Mutating a minibinder against a DUF1579 protein

A lone tryptophan sits among the strands of the binding site on this target, a bacterial DUF1579 domain-containing protein. Leucines, valines and polar residues share those strands, and loops complete the site. The binder is a helical minibinder of 78 residues.

Target sequence: MRKILTGIILIFSITTLVAQDATCTCCTEAHSEFDFWIGNWDVTLPNGAKAGENTITKEQGGCVIKESWTSANGNFTGTSYNFYDTNTKQWEQLWLDVAGTILKLKGERIDNQMILRSDPAVQEDGTIRVQQISYTLNEDGSIRQLWEVLQDEVAVSVLFDGMYKKKI

Starting binder sequence: LDAADLYKIVMTALNRMDKKAVRKAMRIVKAYLDDDDDDDDDDDDDDDDFSRGELEYYYDQLAYLYNFLEAADDDDDD

Backbone model:
Amino acid sequence: MRKILTGIILIFSITTLVAQDATCTCCTEAHSEFDFWIGNWDVTLPNGAKAGENTITKEQGGCVIKESWTSANGNFTGTSYNFYDTNTKQWEQLWLDVAGTILKLKGERIDNQMILRSDPAVQEDGTIRVQQISYTLNEDGSIRQLWEVLQDEVAVSVLFDGMYKKKI
Amino acid sequence: LDAADLYKIVMTALNRMDKKAVRKAMRIVKAYLDDDDDDDDDDDDDDDDFSRGELEYYYDQLAYLYNFLEAADDDDDD
Repeated sequence: MRKILTGIILIFSITTLVAQDATCTCCTEAHSEFDFWIGNWDVTLPNGAKAGENTITKEQGGCVIKESWTSANGNFTGTSYNFYDTNTKQWEQLWLDVAGTILKLKGERIDNQMILRSDPAVQEDGTIRVQQISYTLNEDGSIRQLWEVLQDEVAVSVLFDGMYKKKI
Repeated sequence: LDAADLYKIVMTALNRMDKKAVRKAMRIVKAYLDDDDDDDDDDDDDDDDFSRGELEYYYDQLAYLYNFLEAADDDDDD
């Protein structure tokens, strides 16, 4: 019972490093993996047309990244909630919009990309369809959001392709 | 036609990859494109639900998908 003190002292030094995590539940390195998306963005389509504006904020003490999308003409809006699930070690997105669309995605940060996917949908011919959204951080700080339908891991449709640039 | 309804029609067609839904969405977007050509841009502050550039982009995506689905049906005729 009397020799725990030496090991405890070394553990206390290590726990000082861990104490930063204990004082902020969602300040871990994993919780920061989507922070590059935070900001106020102008978003354009590949043909140069304005797609809309996106406001991305970190909320709930860092546990939530909230998207607030407004289309270029203001008539279409949507919201997403993005969070890192510590139990599954995956990022998740819940998208909700004025048309009543519900989209649920999950995935992970890989290098300079956040890659999120829907559950697989098996077609009658046995092929597998998945929706994928990738957010690619470019070196100049711009972001490409690419929303695709994959069939057997091959992109067969593009639902959205937007270039994010910071608003003034 | 409400902007949210048009957006939902387009995105549902692209997502479901159903050839009939895609063709319907293409006709609706084309009708908006044709109607926008008739508008006097300088007289009205009345915005369309989508910009012309948005409509052209979505029409192109729908057309791409339609051609893919058409080719797949020809190969697997049932």

Every structure and change in binding described here is computed, not measured. Each mutant is made from the template, meaning the best binder so far, and all mutations are in the binder.

1. What is the predicted net effect of p.Glu54Asp on binding? A net loss, so the template stays. Binder Glu54, in helix 3, only grazes target Leu45, Ala49, Lys50, Ala51 and Ala72, yet the mutant cannot be placed reliably on the target. Aspartate keeps the charge but is one carbon shorter, so reach or its poorer fit to a helix may matter.

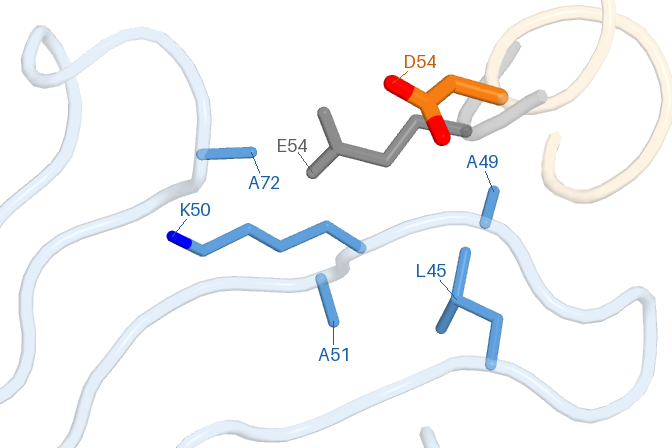
The p.Glu54Asp site, with the old side chain gray, the new one orange, and target residues including Leu45, Lys50 and Ala72 blue. Only one of the repeated predictions is pictured each time, with dashes for its possible hydrogen bonds; the discussion ignores those that don't recur across predictions.

2. Is the mutant with p.Lys8Phe, p.Glu54Asp and p.Phe68His predicted to lose affinity? Yes, a great deal, and it is dropped. In the template, Lys8 in helix 1 rests on target Ala99, and Phe68 in helix 3 on target Val156. The mutant has no dependable placement. Since p.Glu54Asp is harmful alone, the other mutations probably add to the damage, in unknown shares.

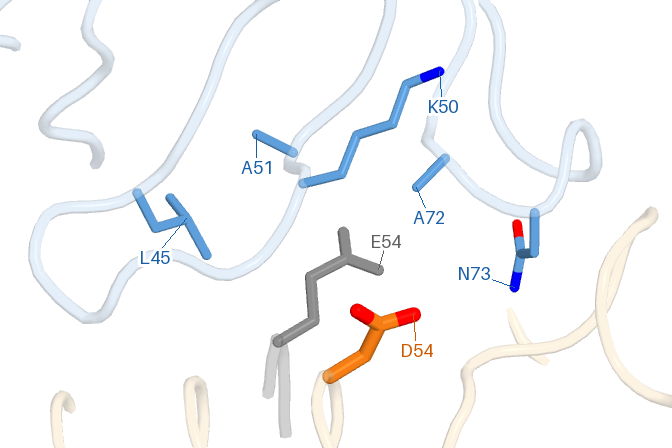
The p.Glu54Asp mutation overlaid on the template's pose, near target Leu45, Lys50 and Asn73.

3. Does p.Tyr7Val hurt or help modelled binding? Neither, so tyrosine stays. The smaller valine in helix 1 still meets target Phe76, suggesting that this contact needs no aromatic ring. Binder Leu14 and Met17 gain contacts with target Ser157, while binder Tyr57 loses its hydrogen bond to the backbone of target Asp161.

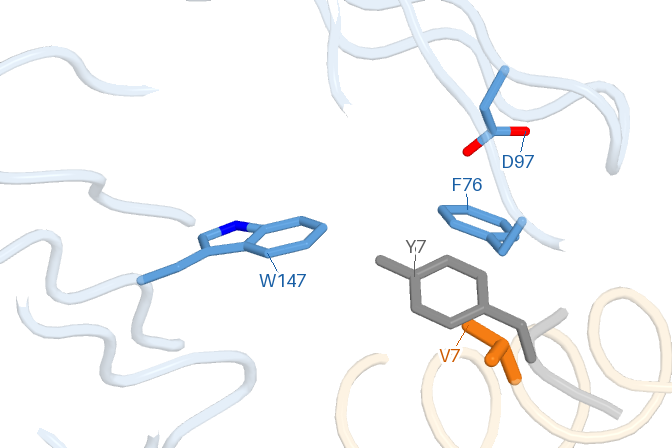
The p.Tyr7Val site with target Phe76, Asp97 and Trp147.

4. How is binding expected to compare with the template after p.Asp49Arg, p.Gly53His and p.Tyr57Gln? It is likely much impaired, and none is kept. The template's backbone at loop residue Asp49 and helix 3 residue Gly53 bonds to target Asn73 and Asn47, respectively, while its Tyr57 lies against target Leu45 and Pro46. No convincing complex emerges for the mutant. Losing the ring's broad packing surface is a plausible but unisolated cause.

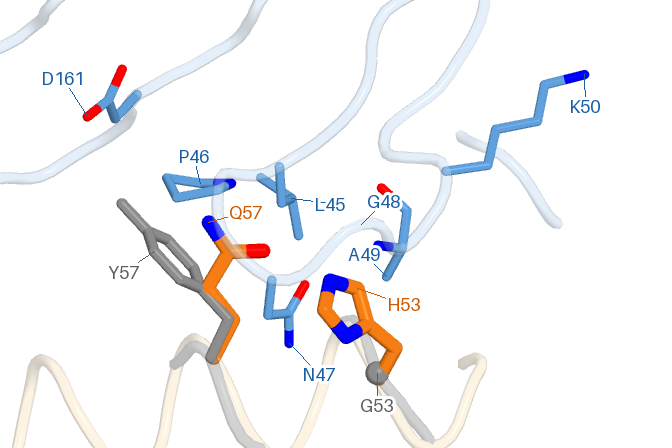
The p.Tyr57Gln and p.Gly53His mutations overlaid on the template's pose, near target Leu45, Pro46, Asn47 and Asp161.

5. Is predicted binding up, down or flat after p.Lys8Ile? Flat, so lysine remains. Both side chains lean on target Ala99, which suggests that lysine serves here through its hydrocarbon stem. Binder Asp49 loses its backbone hydrogen bond to target Asn73 at no evident cost.

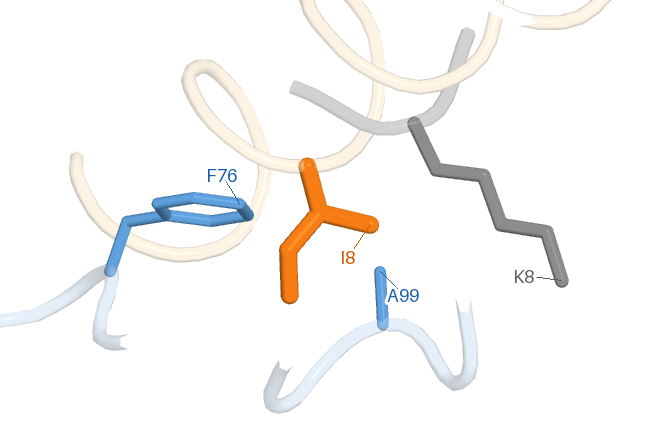
The p.Lys8Ile site with target Phe76 and Ala99.

6. What net effect on binding is computed for p.Asp49Val? A net gain, and this mutant becomes the template. The binder's loop aspartate bonds through its backbone to target Asn73, whereas valine brushes target Ser71, Asn73, Asn75 and Phe76. The contact shifts elsewhere match those of the neutral p.Tyr7Val, so they hardly explain the gain. Removing a charge beside a phenylalanine ring may help.

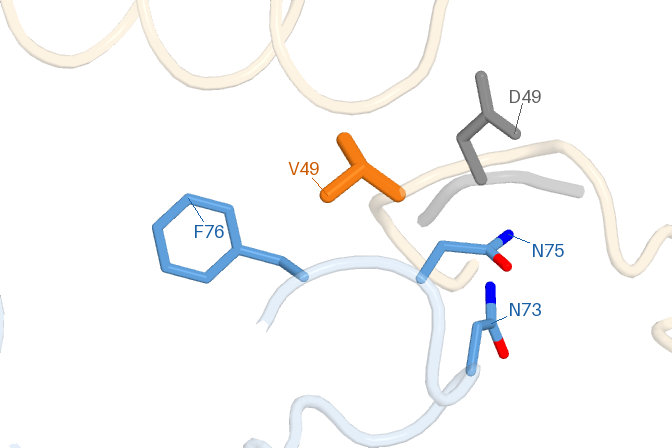
The p.Asp49Val site with target Asn73, Asn75 and Phe76.

7. Does combining p.Glu54Asp and p.Tyr58Val cost predicted affinity? Yes, heavily, and the pair is discarded. In this template's helix 3, Glu54 rests against target Leu45, and Tyr58 skims target Leu159 and Phe160. The mutant's position is uncertain. Replacing a large ring with valine, a poor helix former, may compound the harm of the shorter acid.

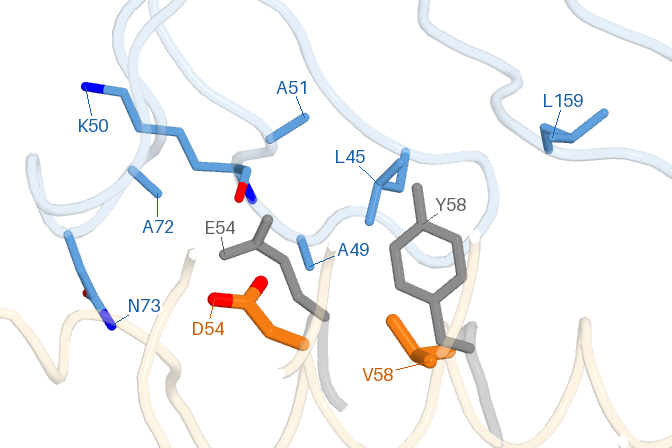
The p.Glu54Asp and p.Tyr58Val mutations overlaid on the template's pose, near target Leu45, Ala72 and Leu159.

8. Do p.Met17Gln, p.Asp46His and p.Phe50Glu together hurt or help predicted binding? They hurt greatly, so the template stands. Of these binder loop residues, Met17 nestles among target Arg129, Val149, Val156 and Ser157, Phe50 bonds through its backbone to target Asn73, and Asp46 has no lasting contact. The mutant finds no reliable fit, perhaps because two hydrophobic side chains become polar.

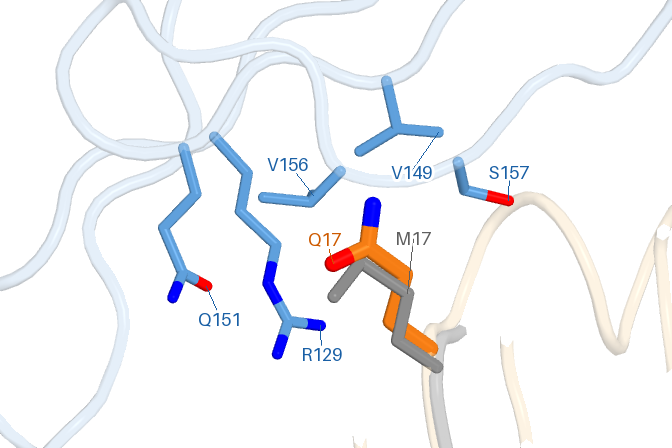
The p.Met17Gln mutation overlaid on the template's pose, near target Arg129, Val149 and Val156.

9. What binding outcome is expected for p.Glu54Lys? Likely severe impairment, so glutamate stays. The template's contact with target Leu45 gives way to a complex that cannot be modelled with confidence. Repulsion from nearby target Lys50 is possible, but aspartate also fails, so the position seems to need glutamate's shape as well as its charge.

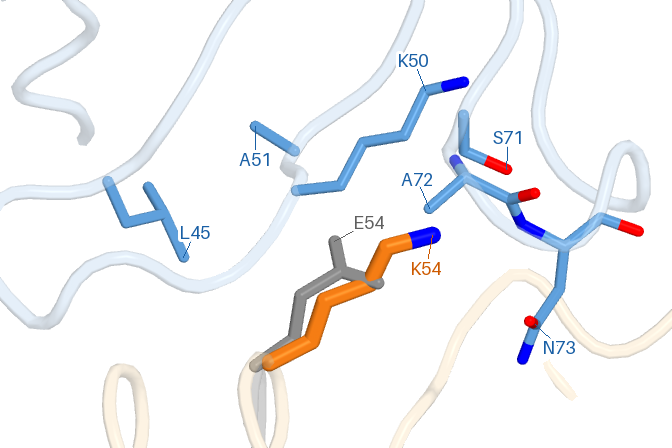
The p.Glu54Lys mutation overlaid on the template's pose, near target Leu45, Lys50 and Ala72.

10. Up, down or flat: where does computed binding go with p.Met17Ala, p.Glu54Gln and p.Tyr58Leu? Far down, and all are rejected. Alanine probably cannot reach target Val149 and Val156 as methionine does, glutamine removes the charge beside target Leu45, and leucine removes the ring near target Leu159. The mutant's contacts are uncertain, and the blame cannot be divided.

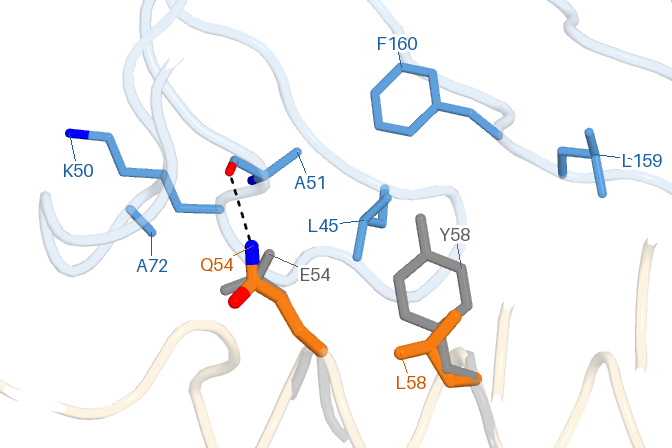
The p.Glu54Gln and p.Tyr58Leu sites with target Leu45, Lys50, Leu159 and Phe160.

11. What is the modelled net effect of p.Asn15Leu with p.Arg16Lys? A net gain in binding, and both join the template. At the end of binder helix 1, Asn15 hydrogen-bonds to target Gln131, whereas Leu15 packs against target Gln131 and Leu159. Binder Lys16 preserves the backbone bond to target Arg129. Added hydrophobic contact is a reasonable explanation, though neither mutation is tested alone.

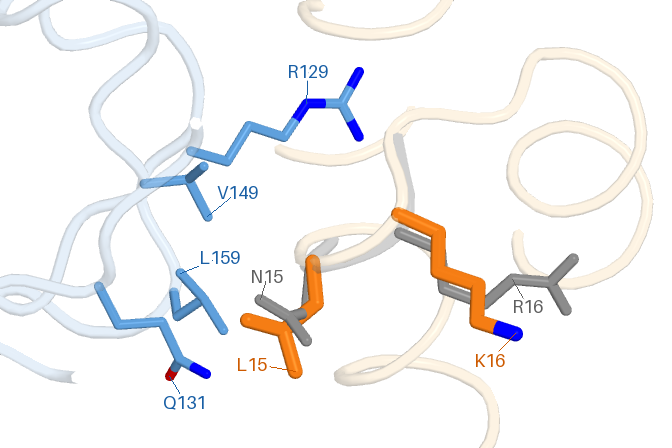
The p.Asn15Leu and p.Arg16Lys sites with target Arg129, Gln131 and Leu159.

12. Is the p.Gly53Arg mutant expected to lose affinity? No, affinity is about preserved, and the template keeps glycine. The backbone bond to target Asn47 survives, and arginine adds contact with target Ala49. There appears to be room for a long side chain, but little reward.

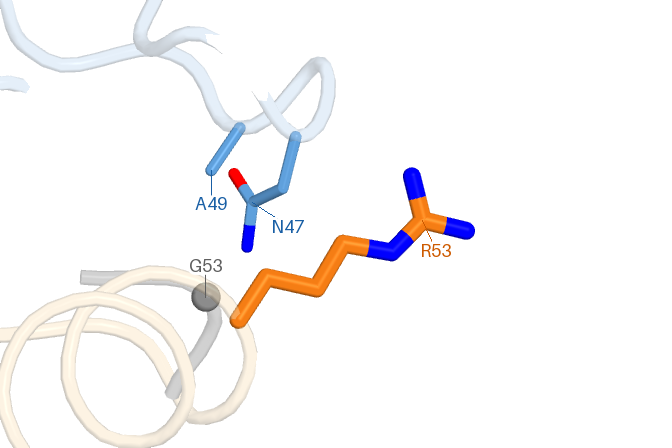
The p.Gly53Arg site with target Asn47 and Ala49.

13. Does p.Asp48Asn hurt or help computed binding? It helps, and is carried forward. In the template this loop residue's backbone bonds to target Asn75; with asparagine it reaches target Asn73 too. Binder Tyr57 also regains its bond to target Asp161. A neutral side chain of similar size may ease repulsion within the aspartate-rich loop and let it settle.

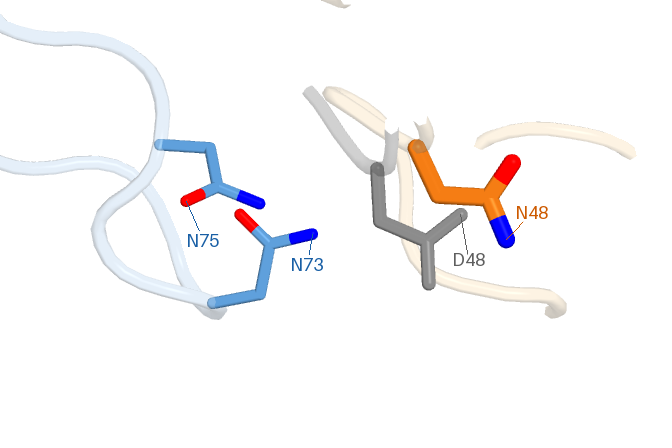
The p.Asp48Asn site with target Asn73 and Asn75.

14. What is expected of binding after p.Leu14Lys, p.Met17Phe and p.Gly53Lys? It is likely far weaker, so the template is unchanged. Binder Lys14 in helix 1 still meets target Leu159 but lacks the backbone bond to target Ser157, and binder Phe17 no longer reaches target Val149. Contacts with target Ala99 and Asn73 are also lost. Gains, including binder Lys53 on target Ala49 and binder Met11 on target Trp147, do not compensate. Since position 53 tolerates arginine, the charge at 14 or the rigid ring at 17 seems the likelier cause.

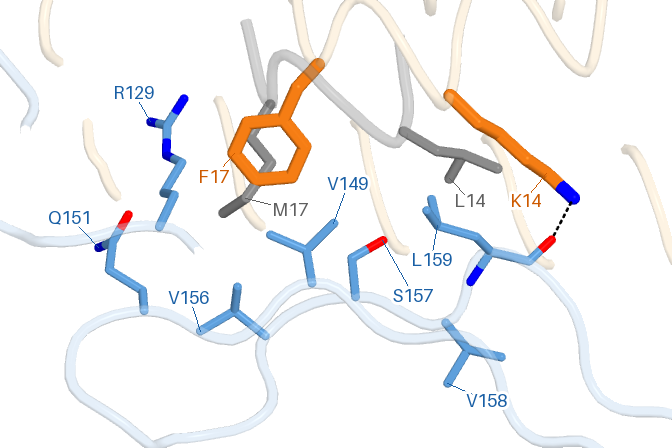
The p.Met17Phe and p.Leu14Lys sites with target Arg129, Val149, Ser157 and Leu159.

15. Is modelled binding up, down or flat with p.Glu56Arg? Flat, and the mutation is not adopted. Either side chain at this helix 3 position only grazes target Asn47, which may be why reversing the charge matters so little.

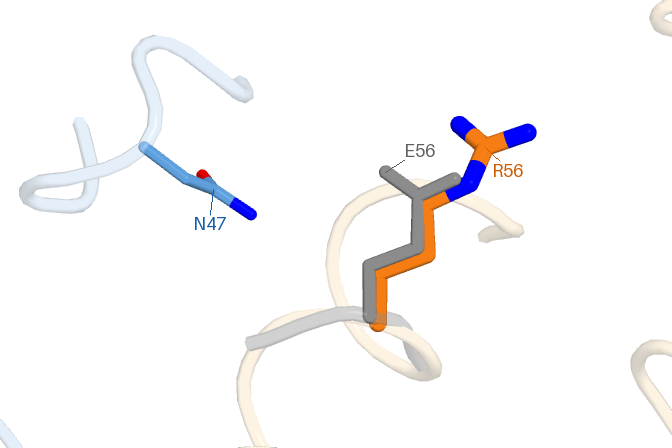
The p.Glu56Arg site with target Asn47.

16. What net effect is predicted for p.Ala4Leu, p.Gln61Asn and p.Phe68Ile? A net gain in binding, making this the template. In binder helix 1, Leu4 rests on target Val98, whereas alanine meets target Ala99. In helix 3, Asn61 turns a glancing contact with target Val158 into a hydrogen bond to its backbone, while Ile68 loosens the contact with target Val156. Binder Met11 and Val49 gain packing on target Trp147 and Asn75, respectively, and binder Lys8 loses a bond to target Ala99. No single mutation can be credited.

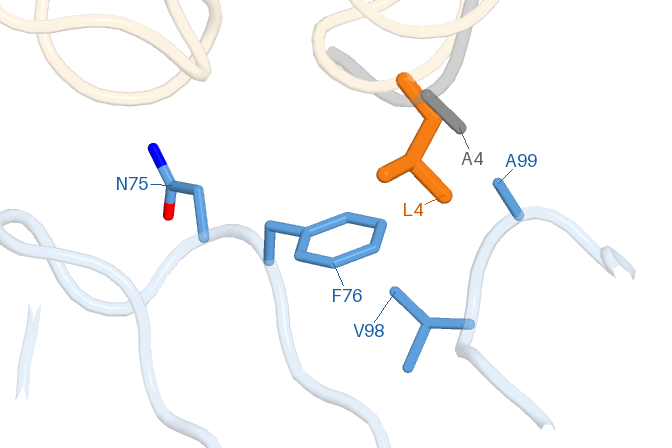
The p.Ala4Leu site with target Phe76, Val98 and Ala99.

17. Does the mutant with p.Gly53Val and p.Glu56Thr lose computed affinity? Yes, and it is set aside. Binder Val53 keeps the backbone bond to target Asn47 and adds contact with target Ala49, while Thr56 has no steady partner. Target Asn75 trades packing with binder Val49 for a bond to binder Asp46. These contacts explain little; two beta-branched residues may destabilize helix 3.

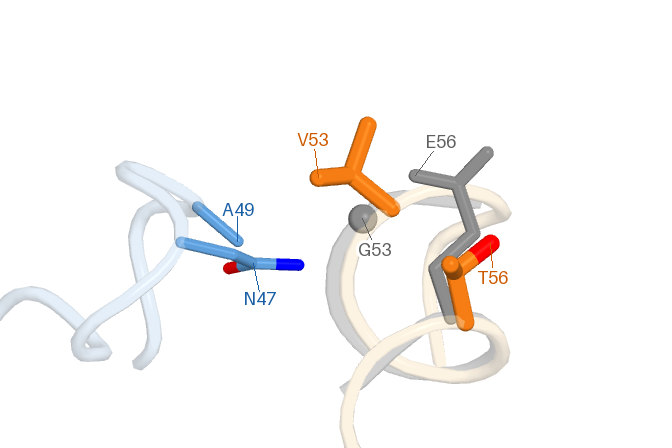
The p.Gly53Val and p.Glu56Thr sites with target Asn47 and Ala49.

18. How is p.Asp47Pro expected to bind relative to the template? Likely comparably, so aspartate stays. Neither residue makes lasting contact with the target, and the binder's loop apparently accommodates proline's restricted backbone.

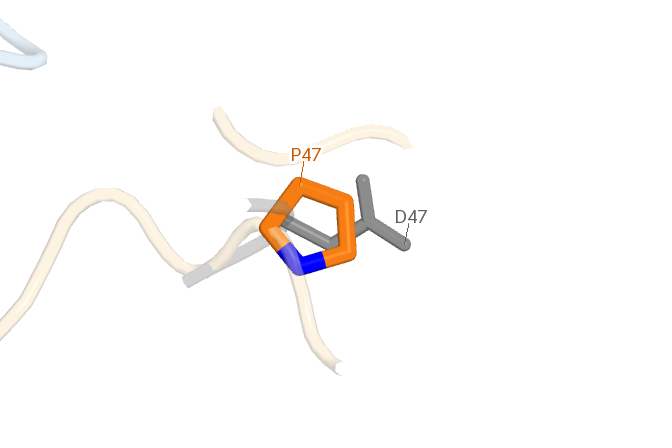
The p.Asp47Pro site, with no target residue near enough to draw.

The best design overall is mutant 16, which carries p.Ala4Leu, p.Asn15Leu, p.Arg16Lys, p.Asp48Asn, p.Asp49Val, p.Gln61Asn and p.Phe68Ile. It is predicted to bind far better than the starting binder, and its interface is modelled with confidence.

Final binder sequence: LDALDLYKIVMTALLKMDKKAVRKAMRIVKAYLDDDDDDDDDDDDDDNVFSRGELEYYYDNLAYLYNILEAADDDDDD

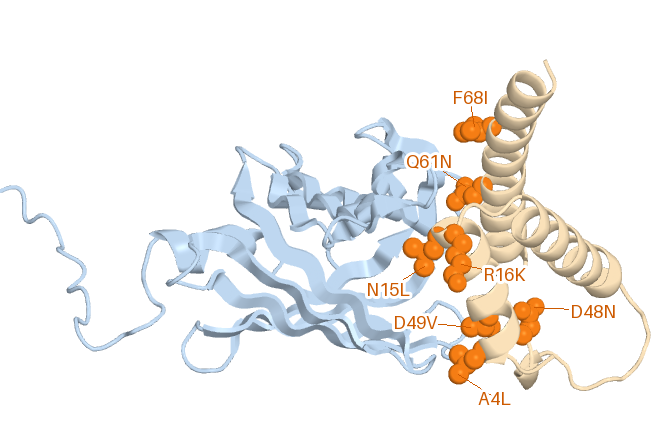
The whole final complex, with the target pale blue, the binder pale orange and side chains that differ from the start as orange spheres.

The predictions favor a hydrophobic face along binder helix 1 and the loop after it: Leu4 on target Val98, Tyr7 on target Phe76, Met11 on target Trp147, Leu14 and Leu15 on target Leu159, and a flexible Met17 against target Val149 and Val156. Binder position 7 also accepts valine, and position 8 isoleucine. Beside target Asn73, Asn75 and Phe76, they favor uncharged residues at binder positions 48 and 49, with the backbone supplying the hydrogen bonds.

In binder helix 3, the favored design has Glu54 and Tyr57 against target Leu45, while its Tyr57, Tyr58 and Asn61 offer polar groups to the target backbone at Asp161, Leu159 and Val158, respectively. The predictions argue most directly against shortening binder Glu54 or reversing its charge. On the weaker evidence of combined mutations, they also discourage replacing binder Met17, Tyr57 or Tyr58, putting a charge at position 14, or placing beta-branched residues at both 53 and 56.